Sequence edits to a minibinder against a bacterial four helix bundle protein

The target is a bacterial four helix bundle protein, possibly a single domain of it, with the sequence: MPTVERFEDLQVWQEAREIVRIVYRLTRKFPSGERYGLASQMQRAAVSTMSNIAEGFERGSTREFINFLYIAKGSNGEVRSQAYVAFDLGYISQVECDDLIRRCERLSRRIHNFIEYLKQTPFRGPKVREPGPVWYLKEPET

The starting design is a 65-residue minibinder: MTPEELKALYTIDQLKAFAIALFGAFDNLDDDGDEKEMIAEVKAMSFEQAAETVSQKQKDLGLDQ

All structures and binding outcomes described here are computed predictions, not laboratory measurements.

Trial 1 applies D27T/L63Y to the starting design and gives a predicted loss. Both positions lie in binder loops. Residue 27 only grazes target Q11, as either aspartate or threonine. L63 rests against target F123, and the larger tyrosine also reaches target Y117, while binder D60 gains a backbone hydrogen bond with target V4. These added contacts do not explain the loss.

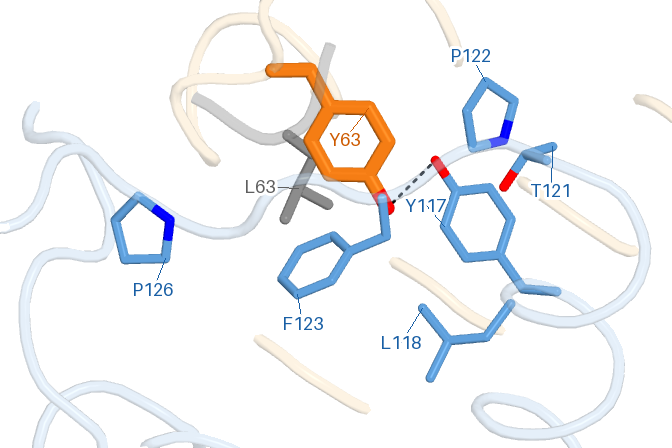
L63Y near target Y117, T121, P122 and F123, with the old side chain gray, the new one orange and target residues blue. Throughout, dashed lines are the polar contacts of just the one model drawn; some don't hold up in repeat predictions, and the text doesn't count them.

In trial 2, A21H/L29E, predicted affinity is far lower. A21, in binder helix 2, lies against target N113, and loop residue L29 brushes target R110. The variant cannot be placed reliably on the target. Histidine may be too bulky for the space alanine occupies, but its effect cannot be separated from that of the new charge at position 29.

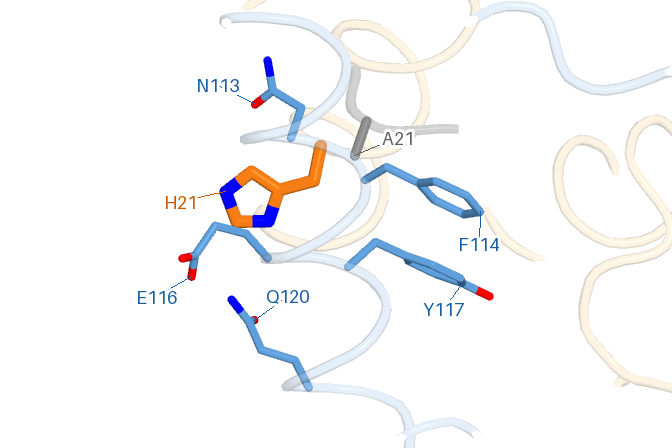
A21H with target N113, F114 and Y117.

Trial 3, F18A, produces a large predicted loss. From binder helix 2, F18 covers target Y117, Q120 and T121, and with alanine there is no dependable binding pose. A methyl group cannot span the same surface, which suggests that packing by this ring is an anchor of the interface.

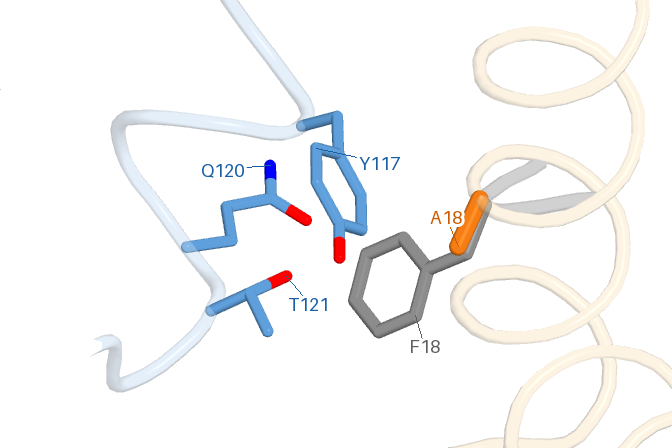
F18A beside target Y117, Q120 and T121.

Trial 4 makes A25F, and predicted affinity is higher. A25, in binder helix 2, contacts target F114 and forms backbone hydrogen bonds with target Q11 and V12. Phenylalanine keeps these and extends to target L10, V12, F65 and L69, apparently filling a hydrophobic pocket that alanine leaves open. The pose shifts, and binder L63 loses contact with target F123. The A25F design replaces the start as the running best.

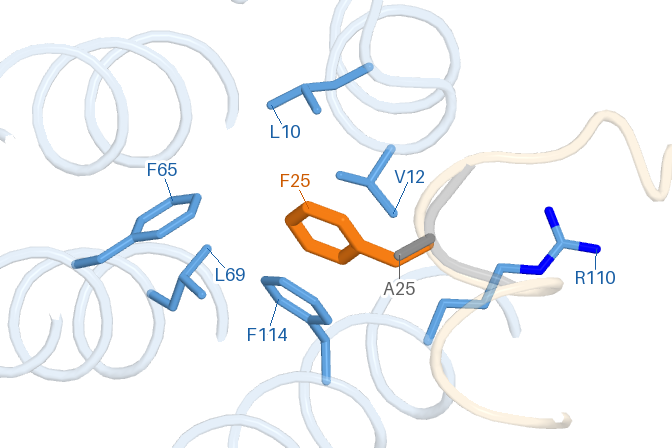
A25F among target L10, V12, F65, L69 and F114.

Adding G24Y in trial 5 brings a large predicted loss. G24, in binder helix 2, makes only glancing contact with target V12 and R110, and the tyrosine variant has no well-defined placement. The helix probably passes too close to the target here to admit a large, rigid ring.

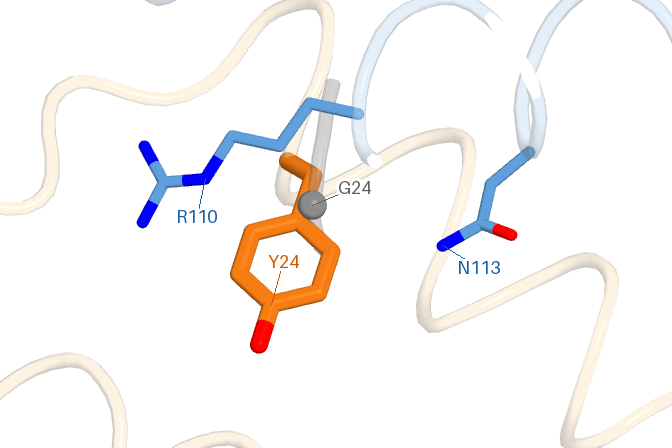
G24Y next to target R110 and N113.

With Q14F in trial 6, predicted affinity is much lower. Q14 of binder helix 2 hydrogen bonds to target Q120, an interaction that a phenylalanine side chain cannot reproduce. The variant's pose is uncertain, so either the missing polar group or the added bulk could be responsible.

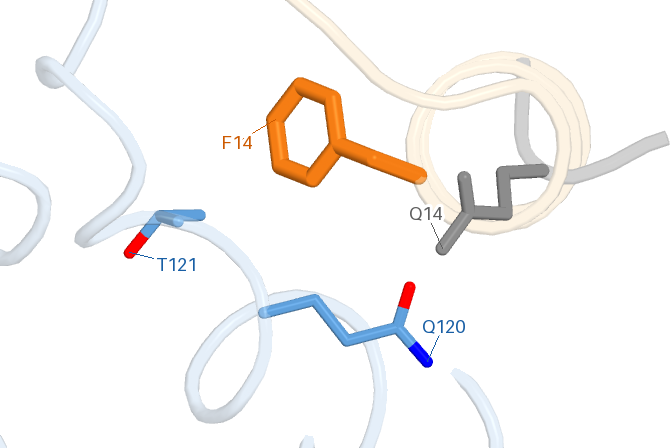
Q14F with target Q120 and T121.

Trial 7 combines F26K/D30E, for a large predicted loss. F26, in binder helix 2, nestles against target V4, L10 and F114, whereas loop residue D30 only skims target Q11 and R106. No reliable complex emerges. Putting a charged lysine into a nonpolar patch seems the likelier cause, although the edits are not tested apart.

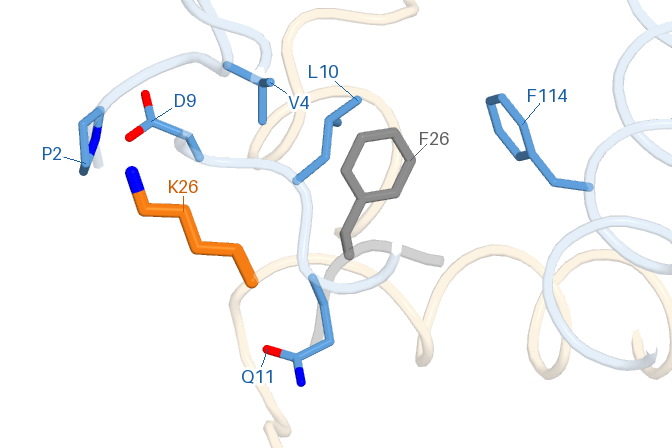
F26K, with the variant overlaid on the earlier design's pose, near target V4, L10 and F114.

Trial 8, D60M, leaves predicted affinity essentially unchanged. In binder helix 4, D60 lightly contacts target M1, P2 and T3, and methionine is similarly loose against target P2, T3 and V4. This peripheral position seems indifferent to the swap of an acid for a nonpolar chain. The edit is not carried forward.

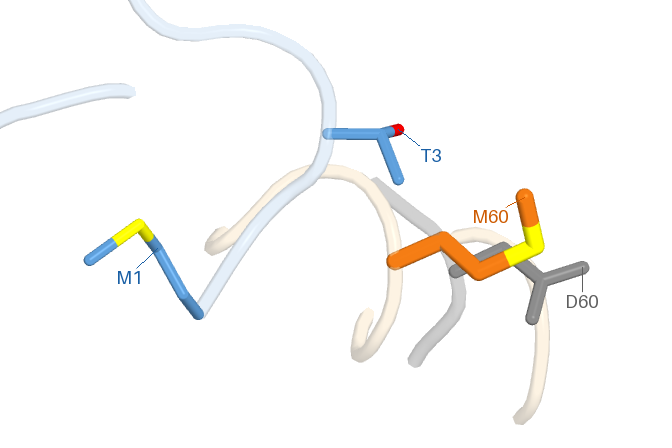
D60M beside target M1 and T3.

For F25Y/F26I in trial 9, the predicted loss is large. The neighboring phenylalanines of binder helix 2 together cover target V4, L10, V12, F65, L69 and F114, and the variant finds no convincing pose. Tyrosine may bury a hydroxyl without a partner, while branched isoleucine may fit poorly in place of a flat ring. Either or both could be at fault.

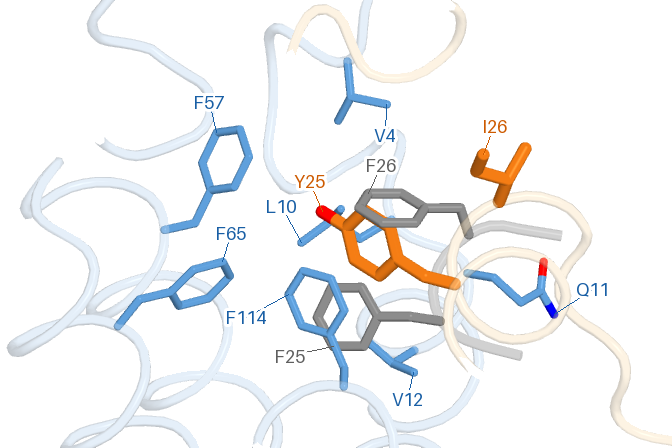
F25Y/F26I superposed on the earlier design's pose, with target V4, L10, V12, F65 and F114.

Trial 10 introduces L22P/N28D, and predicted affinity is far lower. In the running best, L22 of helix 2 sits against target F114 and Y117, and loop residue N28 against target Q11. The variant's position is unresolved. Proline lacks the backbone hydrogen used in helical bonding and plausibly distorts the main binding helix, though N28D may contribute.

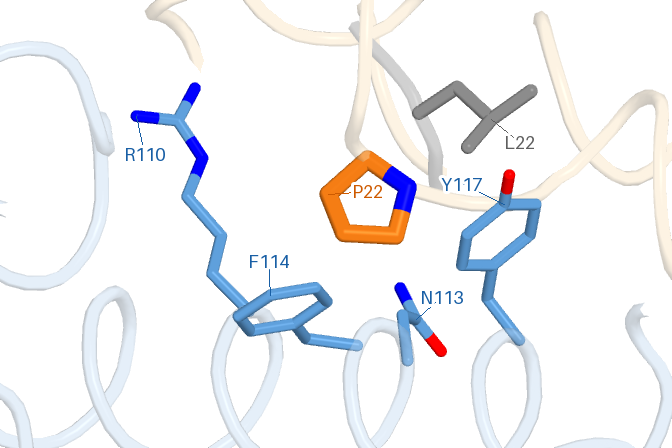
L22P near target R110, N113, F114 and Y117.

Trial 11, D27L/Q58R, results in a predicted loss. Q58, in binder helix 4, hydrogen bonds to target Y117, and arginine does the same. In the binder loop, leucine at 27 has as little contact with target Q11 as aspartate does. The binder shifts on the target, but the contacts at the edited positions offer no explanation.

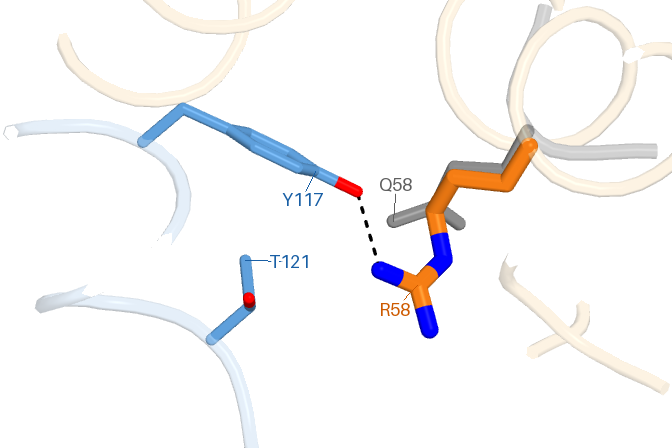
Q58R with target Y117 and T121.

In trial 12, Y10F/K57Y causes a large predicted loss. Binder loop residue Y10 hydrogen bonds to the backbone of target Q120. Phenylalanine, lacking the hydroxyl, instead leans on target Q120 and T121. K57, in binder helix 4, has no persistent target contact, while tyrosine there meets target M1, and the pose moves. The lost hydrogen bond may outweigh the new packing, but neither edit is isolated.

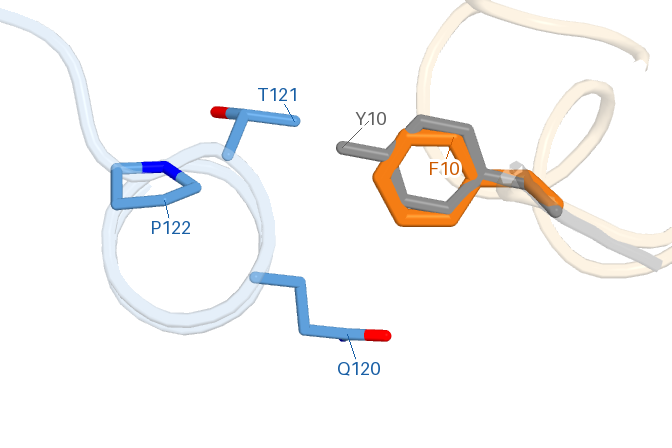
Y10F alongside target Q120, T121 and P122.

Trial 13 makes D27E/L63A, with lower predicted affinity. In the running best, binder loop residue L63 lies against target Y117, and alanine keeps no stable contact. Glutamate at 27 still only grazes target Q11. The pose changes, and binder D30 gains a hydrogen bond to target Q11. Loss of the leucine's packing is a plausible cause, although D27E cannot be excluded.

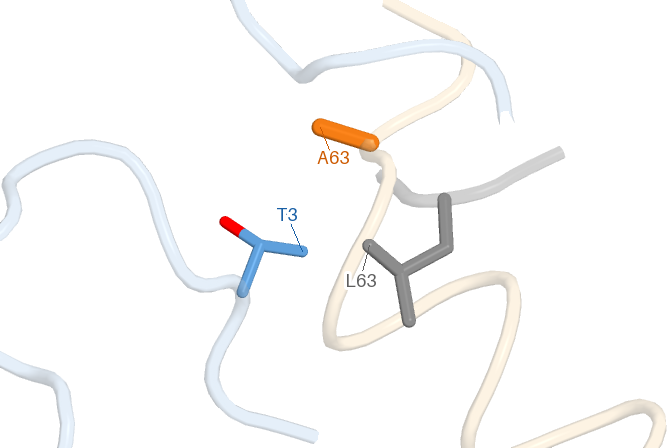
L63A, with the old binder overlaid on the new pose, near target T3.

Trial 14, F25A/D30N, gives a predicted loss. Alanine at binder position 25 retains contact with target F114 and the backbone bond to target Q11, but gives up target L10, V12, F65 and L69. Binder residue 30 stays at the fringe of target Q11 and R106, and binder L63 regains target F123. This largely reverses trial 4 and supports the value of filling the pocket.

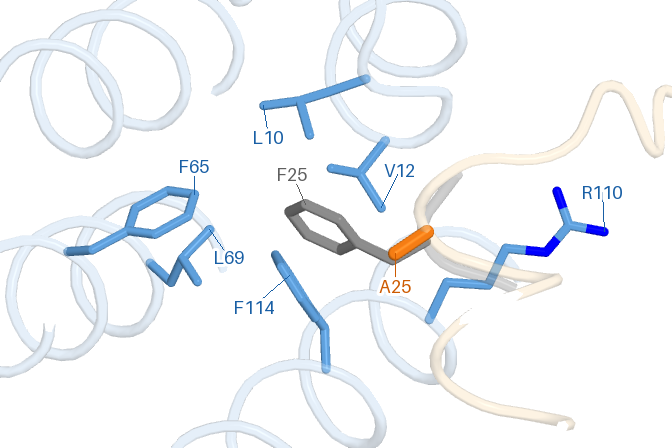
F25A among target L10, V12, F65, L69 and F114.

With F25K/F26Y in trial 15, predicted affinity is much lower. Both binder phenylalanines face the nonpolar surface around target L10 and F114, and their replacement leaves no trustworthy pose. A charged amine and a hydroxyl are each costly to remove from water, so the result fits a preference for nonpolar side chains here, without showing which edit matters more.

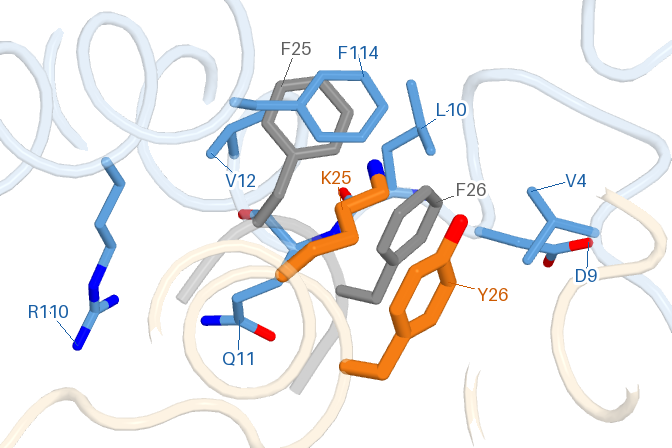
F25K/F26Y placed on the earlier design's pose, with target V4, L10, V12 and F114.

Trial 16 tests L22V, and predicted affinity is lower. Leucine in binder helix 2 bridges target F114 and Y117, whereas the shorter valine reaches only Y117. A new backbone hydrogen bond between binder L29 and target Q11 does not compensate. Reach appears to matter at this position, and valine is also less suited to a helix.

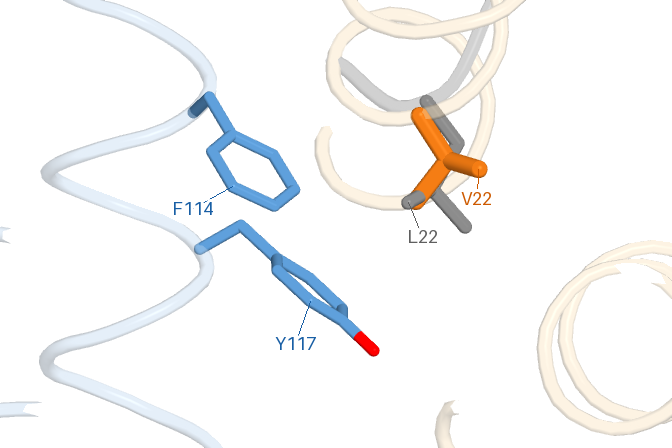
L22V with target F114 and Y117.

In trial 17, D27G/L61Y yields a large predicted gain. Tyrosine in binder helix 4 contacts target V4, as leucine does, and glycine at 27 remains only lightly in touch with target Q11. The new contacts arise at binder L29, which forms a backbone hydrogen bond with target Q11 and settles against target R110. Glycine may let the loop adopt a closer fit, and tyrosine may cover V4 more fully, but the credit cannot be divided. Both edits join A25F in the running best.

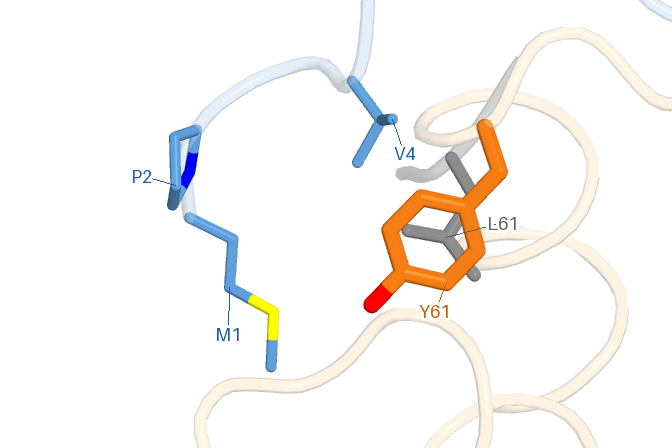
L61Y near target M1, P2 and V4.

Trial 18 adds G24Q and shows a predicted loss. Glycine in binder helix 2 just brushes target Q11, V12 and R110, while glutamine presses against target R110 and hydrogen bonds to target N113. The new contacts do not account for the result. Together with G24Y, it suggests that a sizable side chain crowds this position.

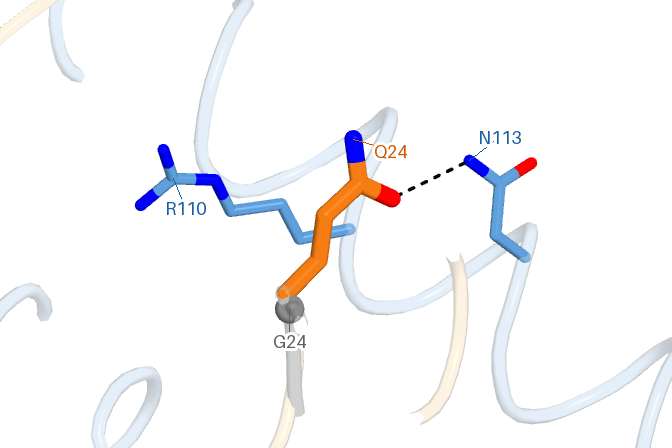
G24Q beside target R110 and N113.

The best design overall is that of trial 17, A25F/D27G/L61Y, with a confidently modelled interface and far higher predicted affinity than the start. Its sequence is: MTPEELKALYTIDQLKAFAIALFGFFGNLDDDGDEKEMIAEVKAMSFEQAAETVSQKQKDYGLDQ

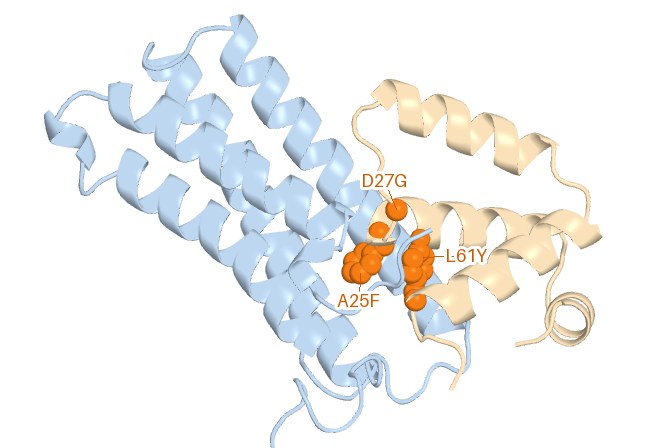
The whole final complex, with the target pale blue, the binder pale orange and the side chains that differ from the start as orange spheres.

For this target, the predictions favor a hydrophobic face on binder helix 2. F25 fills the pocket formed by target L10, V12, F65, L69 and F114, while its backbone bonds to target Q11 and V12. Binder F26 covers target V4, L10 and F114, L22 spans target F114 and Y117, and F18 lies across target Y117, Q120 and T121. Single edits support large nonpolar side chains at 18, 22 and 25, and glycine over tyrosine or glutamine at 24. The case for phenylalanine at 26 and a small residue at 21 rests on paired edits.

Around this core, the favored design makes hydrogen bonds from binder Y10 to the backbone of target Q120, from binder Q58 to target Y117, and from binder L29 to target Q11. Acidic binder residues meet the target's arginines, D32 pairing with R102 and R106 and E35 with R109 and R110, although no trial tests either acid. Binder G27 and Y61 are favored as a pair, and binder L63 adds packing against target Y117 and F123.

The predictions argue against shrinking the hydrophobic anchors, adding bulk at binder position 24 or placing phenylalanine at 14. Less directly, they disfavor charge or hydroxyl groups at 25 and 26, proline within helix 2, and removal of the Y10 hydroxyl. They reward a close fit to the target's nonpolar pocket, whereas extra contacts at the rim do not by themselves bring higher predicted affinity.